Mutating a minibinder against ribosomal protein uS8

The binder covers a patch of small ribosomal subunit protein uS8 made up of an exposed strand, the loops on either side, the start of a short helix and the nearby N-terminus.

Target sequence: MVNDPIGDMLAQIKNAYMAGKPVVAIPHSKMKEAVVRILAEEGYLASVAVKGEQVRKRLELTLRYEGSASALTDLKRKSKPGLRVYVGMSAIPSVVGGMGVAILSTPQGIMTGKQAKSRHIGGELLCEVW

Starting binder, with three helices and 80 residues: DKEEKRIFKEFNKKNNKLERKYMKLALKAKKEGDEEKLEKVLAEFREEVLKLGEKYEDAFGFTPEAFAEDEKERLLETIQ

Computed backbone of the complex, before any changes:
């Protein structure tokens, strides 16, 4: 039994947008929290709140809509268990011609592709969002 | 650019081979309920990833120890 908690979370967010939901709750982890905070900072979520404690700790994600249009168009899971994808600084993708965001896991933390490039580091390419 | 892509392609191949090997061992230990064995498998994985990180340190610009610890933690999350 092999888990991909980040992939599962990304699918839940996409599905919630497709269903027009205002909020979605995800079981908490530090990595999940870092990813969704980047999504909020980049405009793909309206807000992120951490609720509950210990085993009941969860992330409550408020989705962002402009009228009826979702702030998120799509997302693509890149690196996953058993098929990890590490890229150097020069191979960090420009998502949808610069309109989207690449999210990487690096030893300096989880960050956008632009942030990783500015720090001259590569990392594990987690996903692309647009 | 070409040299960096070659280095990361090689790294990805080796790193994925290590992860798949230790993922099987860790899942087996967890299925058997053997927490002591699971901890030993994770420690061995960390040591092997550390060696790999040291070999590719120049390409990543990170501390091999930090890389190895992160990889161990993520393997644990994967099998939970």

All structures and outcomes here are computed predictions, not measurements. Each variant is made from the running best and compared with it, and mutations are always in the binder.

1. N16 in helix 1 packs against target L83 and R84 and hydrogen-bonds to the R84 backbone. With N16H, the binder is predicted to bind less tightly. Histidine keeps only the L83 contact, and binder R20 loses its bond to the target G82 backbone. The larger ring probably cannot sit where the amide does. N16 stays.

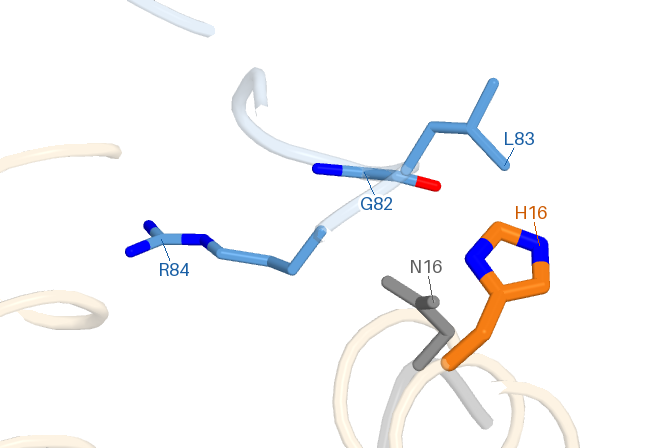
N16H beside target G82, L83 and R84, with the old side chain gray, the new one orange and target residues blue. Only one of the repeated predictions is pictured each time, with dashes for its possible hydrogen bonds; only those that persist from model to model count as bonds in the text.

2. F45 in helix 2 has no steady contact with the target. In the model, the F45Y variant engages the target more strongly than the running best does. Tyrosine makes no steady contact either, so the interface does not explain the gain. F45Y is carried forward.

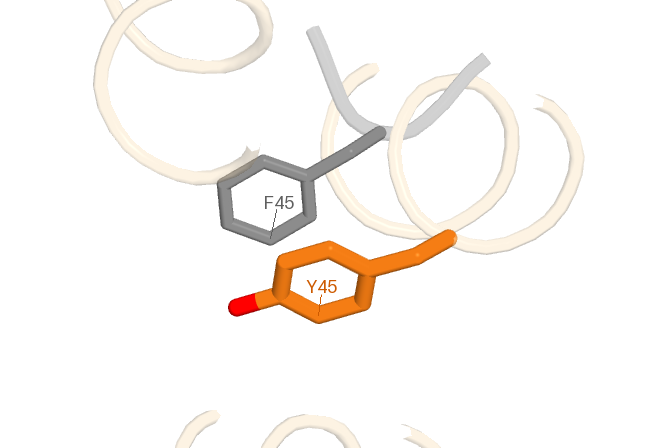
F45Y, with no target residue close enough to draw.

3. The mutation is F60L, in helix 2, where the phenylalanine packs on target Y86. The predicted hold on the target is tighter. Leucine only grazes target Y86 and P107. A smaller hydrophobic side chain may ease crowding among the rings around Y86, though the contacts do not establish this. F60L is kept.

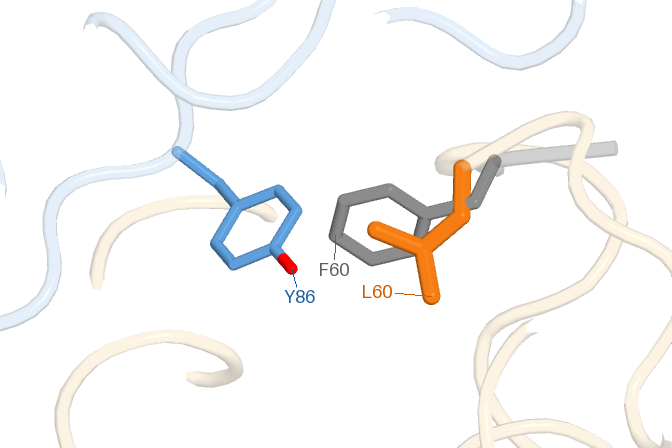
F60L next to target Y86.

4. This variant combines E4M, F8V and E71K. In helix 1, E4 packs on target G88 and hydrogen-bonds to S90, while F8 lies across target Y86, V87 and G88. E71 in helix 3 forms a salt bridge with target R84 and a hydrogen bond with Y86. Predicted binding is far lower. M4 has no steady contact, V8 reaches only V87, and K71 puts positive charge near R84. Helix 1 probably loses much of its grip, but the mutations cannot be separated here. None is kept.

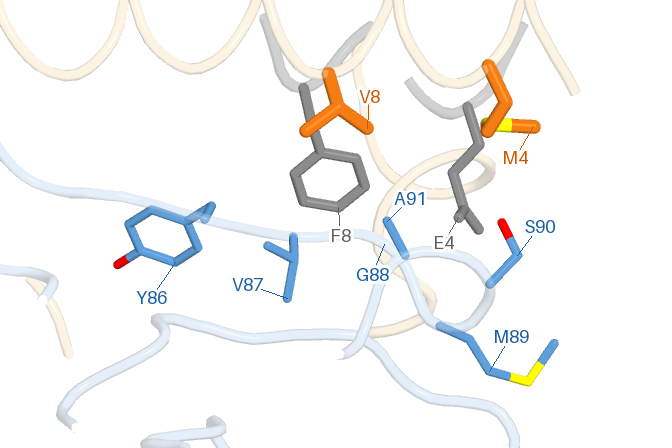
F8V and E4M along target Y86 to A91.

5. E71F, R74N and T78D all lie in helix 3. E71 bonds to target R84 and Y86; R74 forms a salt bridge with target E124 and packs on M31; T78 packs on target V2 and P81 and shares a backbone hydrogen bond with N3. Introducing the three sharply lowers predicted affinity. F71 packs on Y86, N74 hardly reaches R84 or E124, and D78 pairs with R84 but gives up V2 and N3. The new contacts seem a poor trade for the old polar network, and the variant is dropped.

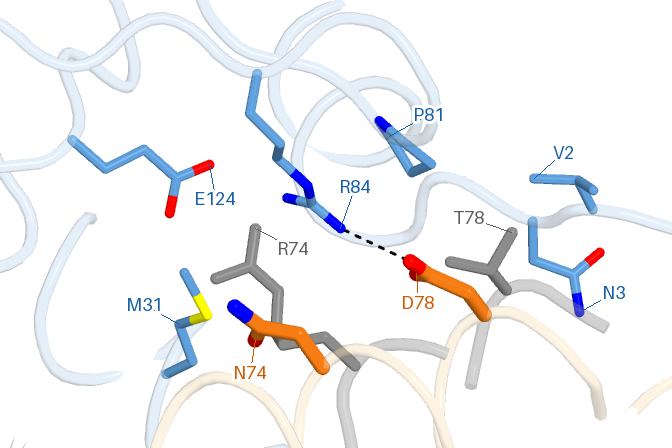
T78D and R74N with target V2, N3, M31, P81, R84 and E124.

6. D1, at the binder's N-terminus, hydrogen-bonds through its backbone to target S90. With D1M, the binder is expected to bind about as tightly. The methionine makes no steady contact, which suggests that this terminal bond contributes little. D1 stays.

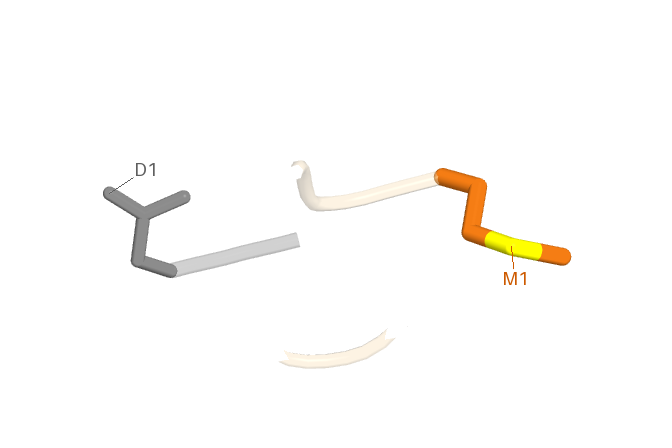
D1M, with the old binder laid onto the new pose and no target residue close enough to draw.

7. Next come F8G, L27I and T78S. F8 covers target Y86 to G88, L27 in helix 1 packs on target M1, and T78 meets target V2, N3 and P81. The modelled variant engages the target far less strongly than the running best does. G8 loses contact, I27 only brushes M1, and S78 retains N3 and P81. Glycine removes a broad packing surface and tends to destabilize helices, making it the likeliest cause, although it is not tested alone. The variant is discarded.

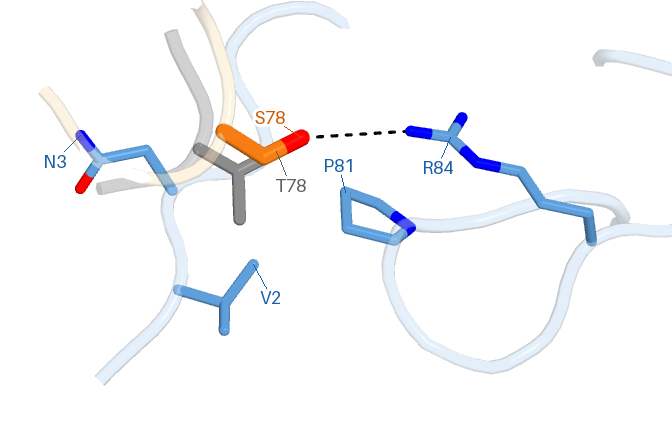
T78S near target V2, N3, P81 and R84.

8. The mutations are L27F, F62I and T78S. L27 rests on target M1, F62 in the loop after helix 2 packs on target T106 and P107, and T78 contacts target V2, N3 and P81. The predicted hold is tighter. F27 and I62 only skim M1 and P107 respectively, and S78 keeps the N3 bond and P81 packing. Binder E77 now packs on target P5, while E71 loses its bonds to R84 and Y86. These contacts do not clearly explain the gain, and no single mutation can be credited. All three are carried forward.

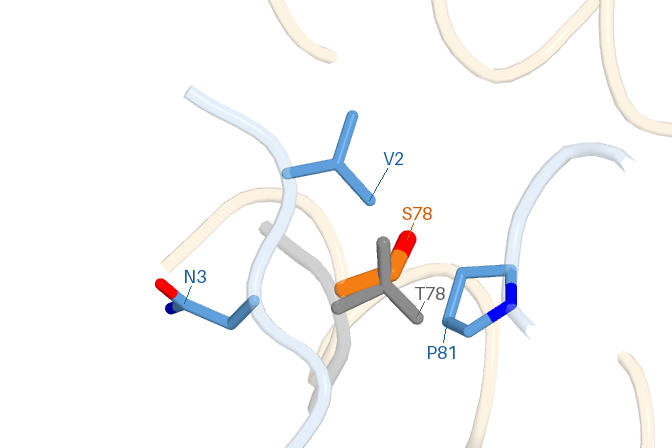
T78S with target V2, N3 and P81.

9. E4F, F8Y and S78H are made together. E4 hydrogen-bonds to target M89 and S90, F8 packs on target Y86 to G88, and S78 meets target N3 and P81. Computed binding is far lower. The variant has no reliable bound pose, so its contacts cannot be read. Added bulk at both ends of the interface may prevent it from seating. The running best is unchanged.

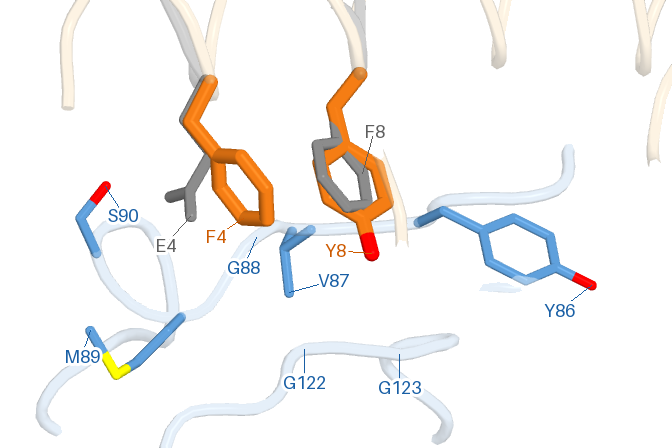
F8Y and E4F near target Y86 to S90, G122 and G123, with the variant laid onto the earlier design's pose.

10. This variant carries F8Y, F11N and F27S, all in helix 1. F8 and F11 both pack on target Y86, and F27 lightly touches target M1. Introducing them greatly lowers predicted affinity. Again the model cannot place the binder with confidence. Stripping hydrophobic cover from Y86 is a plausible cause. F8Y is shared with the previous variant, which makes its hydroxyl suspect without proving it harmful. None is retained.

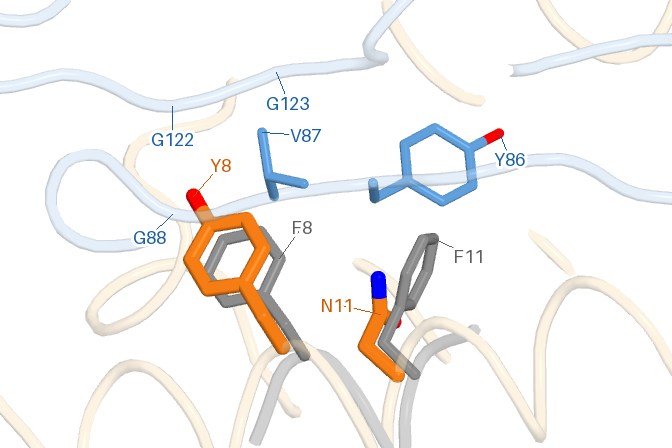
F8Y and F11N near target Y86, V87, G88, G122 and G123.

11. E71 now only grazes target Y86. With E71K alone, the binder is predicted to bind about as tightly. Lysine lies near the like-charged target R84 at no evident cost, perhaps because it is flexible and E71 has already lost its salt bridge. This points toward the helix 1 mutations in variant 4, though that background differs. E71 stays.

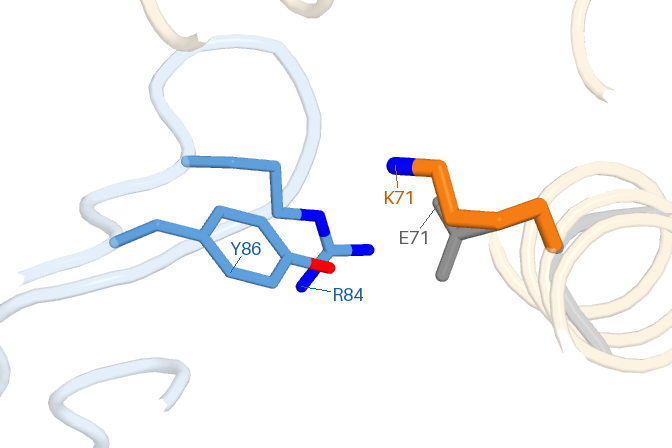
E71K beside target R84 and Y86.

12. F8, which spans target Y86, V87 and G88, is the only residue mutated here. The F8K variant is predicted to engage the target far less strongly than the running best does. No dependable pose emerges. A flexible, charged chain is probably a poor substitute for a flat ring over this stretch, where glycine leaves the target backbone exposed. F8 is retained.

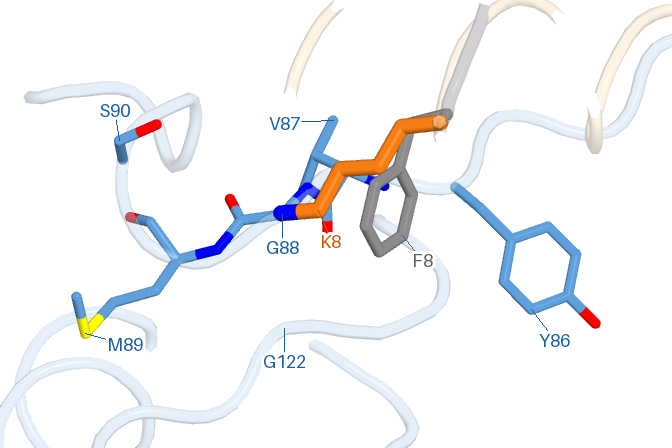
F8K near target Y86 to S90 and G122, with the variant laid onto the earlier design's pose.

13. The mutation is N12M, in helix 1, where the asparagine packs on target Y86 and hydrogen-bonds to its backbone. The modelled hold is far looser. Methionine packs on target V85 and Y86 but cannot supply that bond, and new contacts from binder N15, E19 and E71 do not compensate. The strand's exposed backbone probably needs a polar partner. N12 stays.

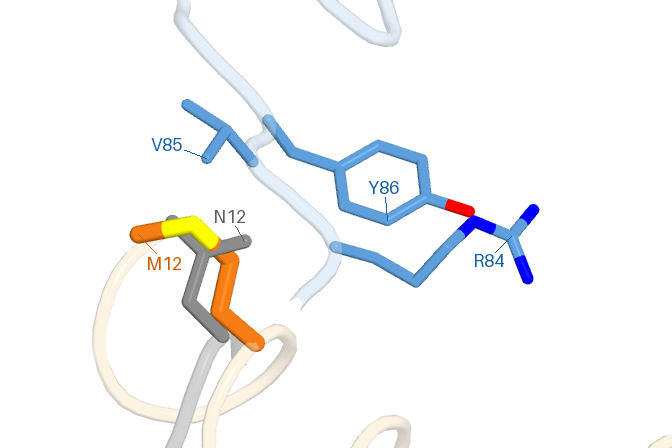
N12M against target R84, V85 and Y86.

14. E71T again replaces the glutamate that brushes target Y86. Predicted binding is essentially steady. Threonine has no lasting contact, and together with the lysine result this suggests that position 71 does little in the present design. The mutation is not adopted.

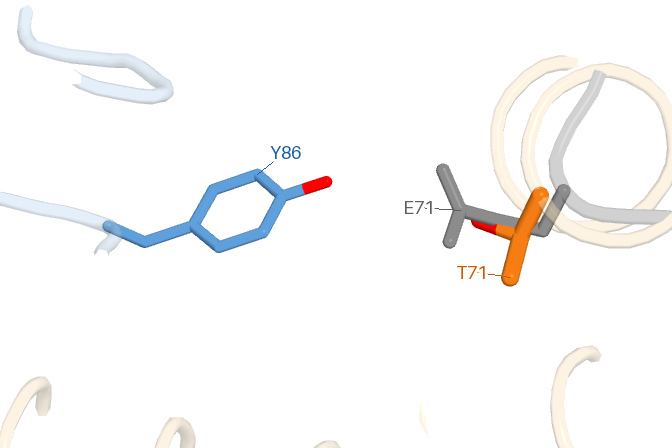
E71T near target Y86.

15. F8E replaces the ring lying on target Y86 to G88. Introducing it sharply lowers computed affinity. Glutamate packs on V87 and hydrogen-bonds to the G88 backbone, but loses Y86, and binder D1 and E4 lose contacts around target G88 to S90. Since either charge fares badly at position 8, the missing hydrophobic ring is the likely reason. F8 remains.

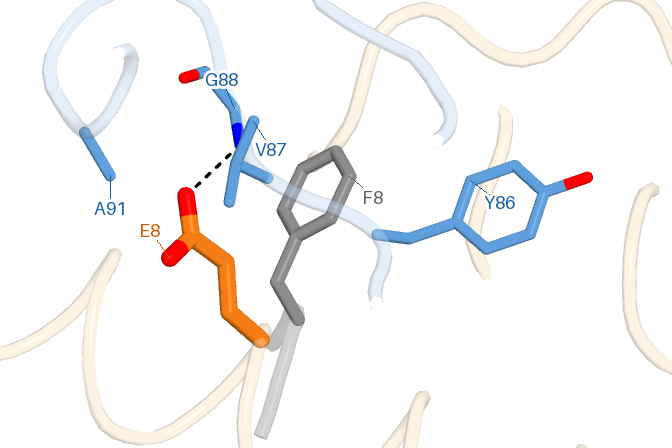
F8E with target Y86, V87, G88 and A91.

16. F27 makes only glancing contact with target M1. With F27H, the modelled binder holds the target about as tightly. Histidine touches M1 just as lightly, and binder M23 gains packing on target G82. This peripheral site appears to tolerate a more polar ring. F27 stays.

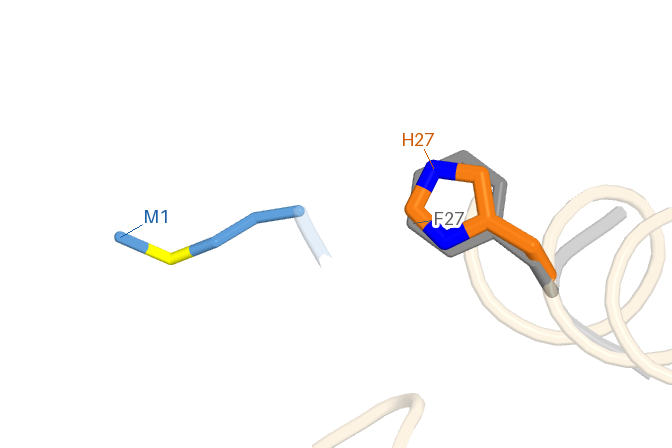
F27H next to target M1.

17. E4K, R74F and E77R are combined. E4 packs on target G88 and bonds to M89 and S90; R74 bonds to target Y86 and E124 while lying near R84; E77 in helix 3 packs on target P5. The variant is predicted to engage the target less strongly than the running best does. K4 loses contact, F74 packs on target P81 and R84, and the R77 backbone bonds to target N3. Binder E71 regains its bonds to R84 and Y86. Losing the polar contacts of E4 and R74 may outweigh these gains, though neither loss is isolated. The variant is set aside.

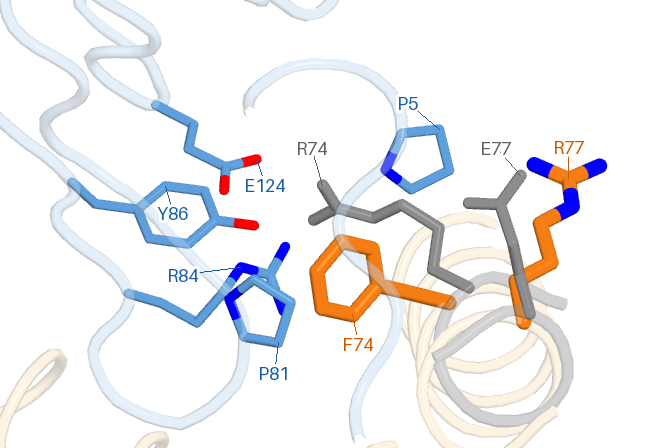
R74F and E77R with target P5, P81, R84, Y86 and E124.

18. The mutations are L60I, F67I and E77R. L60 grazes target Y86 and P107, F67 in helix 3 packs on Y86, and E77 rests on target P5. The predicted hold is far looser. No trustworthy pose is found. Removing the F67 ring from Y86, or placing two beta-branched residues in helices, could be responsible, but the causes cannot be separated. None is kept.

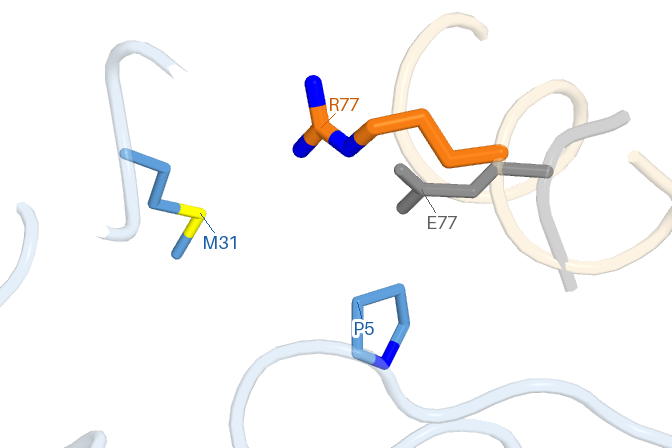
E77R near target P5 and M31.

The best design overall is variant 8, which carries L27F, F45Y, F60L, F62I and T78S. It is predicted to bind far better than the start, with a confidently modelled interface.

Final sequence: DKEEKRIFKEFNKKNNKLERKYMKLAFKAKKEGDEEKLEKVLAEYREEVLKLGEKYEDALGITPEAFAEDEKERLLESIQ

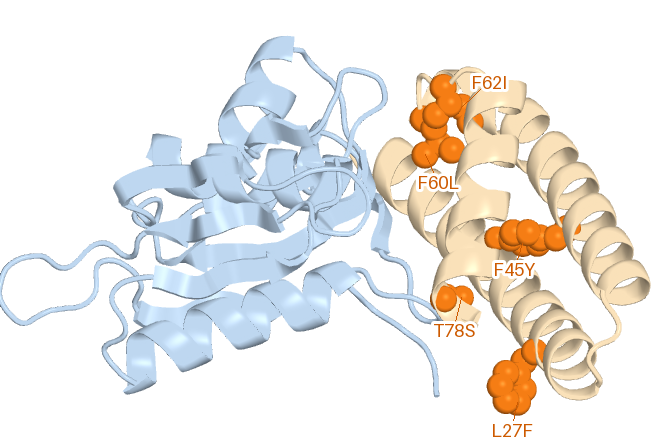
The final complex, with the target pale blue, the binder pale orange and side chains that differ from the start as orange spheres.

The predictions favor a binder that covers target Y86 to G88 with hydrophobic rings and meets the neighboring backbone with small amides. The clearest preferences are phenylalanine at binder position 8, asparagine at 12 for the target Y86 backbone, and asparagine at 16 for the R84 backbone. Binder F11 and F67 on target Y86, E4 at target M89 and S90, and R74 at target E124 also look worth keeping, although they are mutated only in combinations. Binder E19, R20 and M23 hold the target loop from P81 to R84 but are untested, and a small serine at 78 suffices beside target N3 and P81.

Around this core, the models prefer tyrosine at binder position 45 and leucine at 60 to phenylalanine, and tolerate the single substitutions tried at 1, 27 and 71. They argue against charge at position 8, probably against shrinking it too, and against trading the backbone hydrogen bonds at 12 and 16 for bulkier side chains.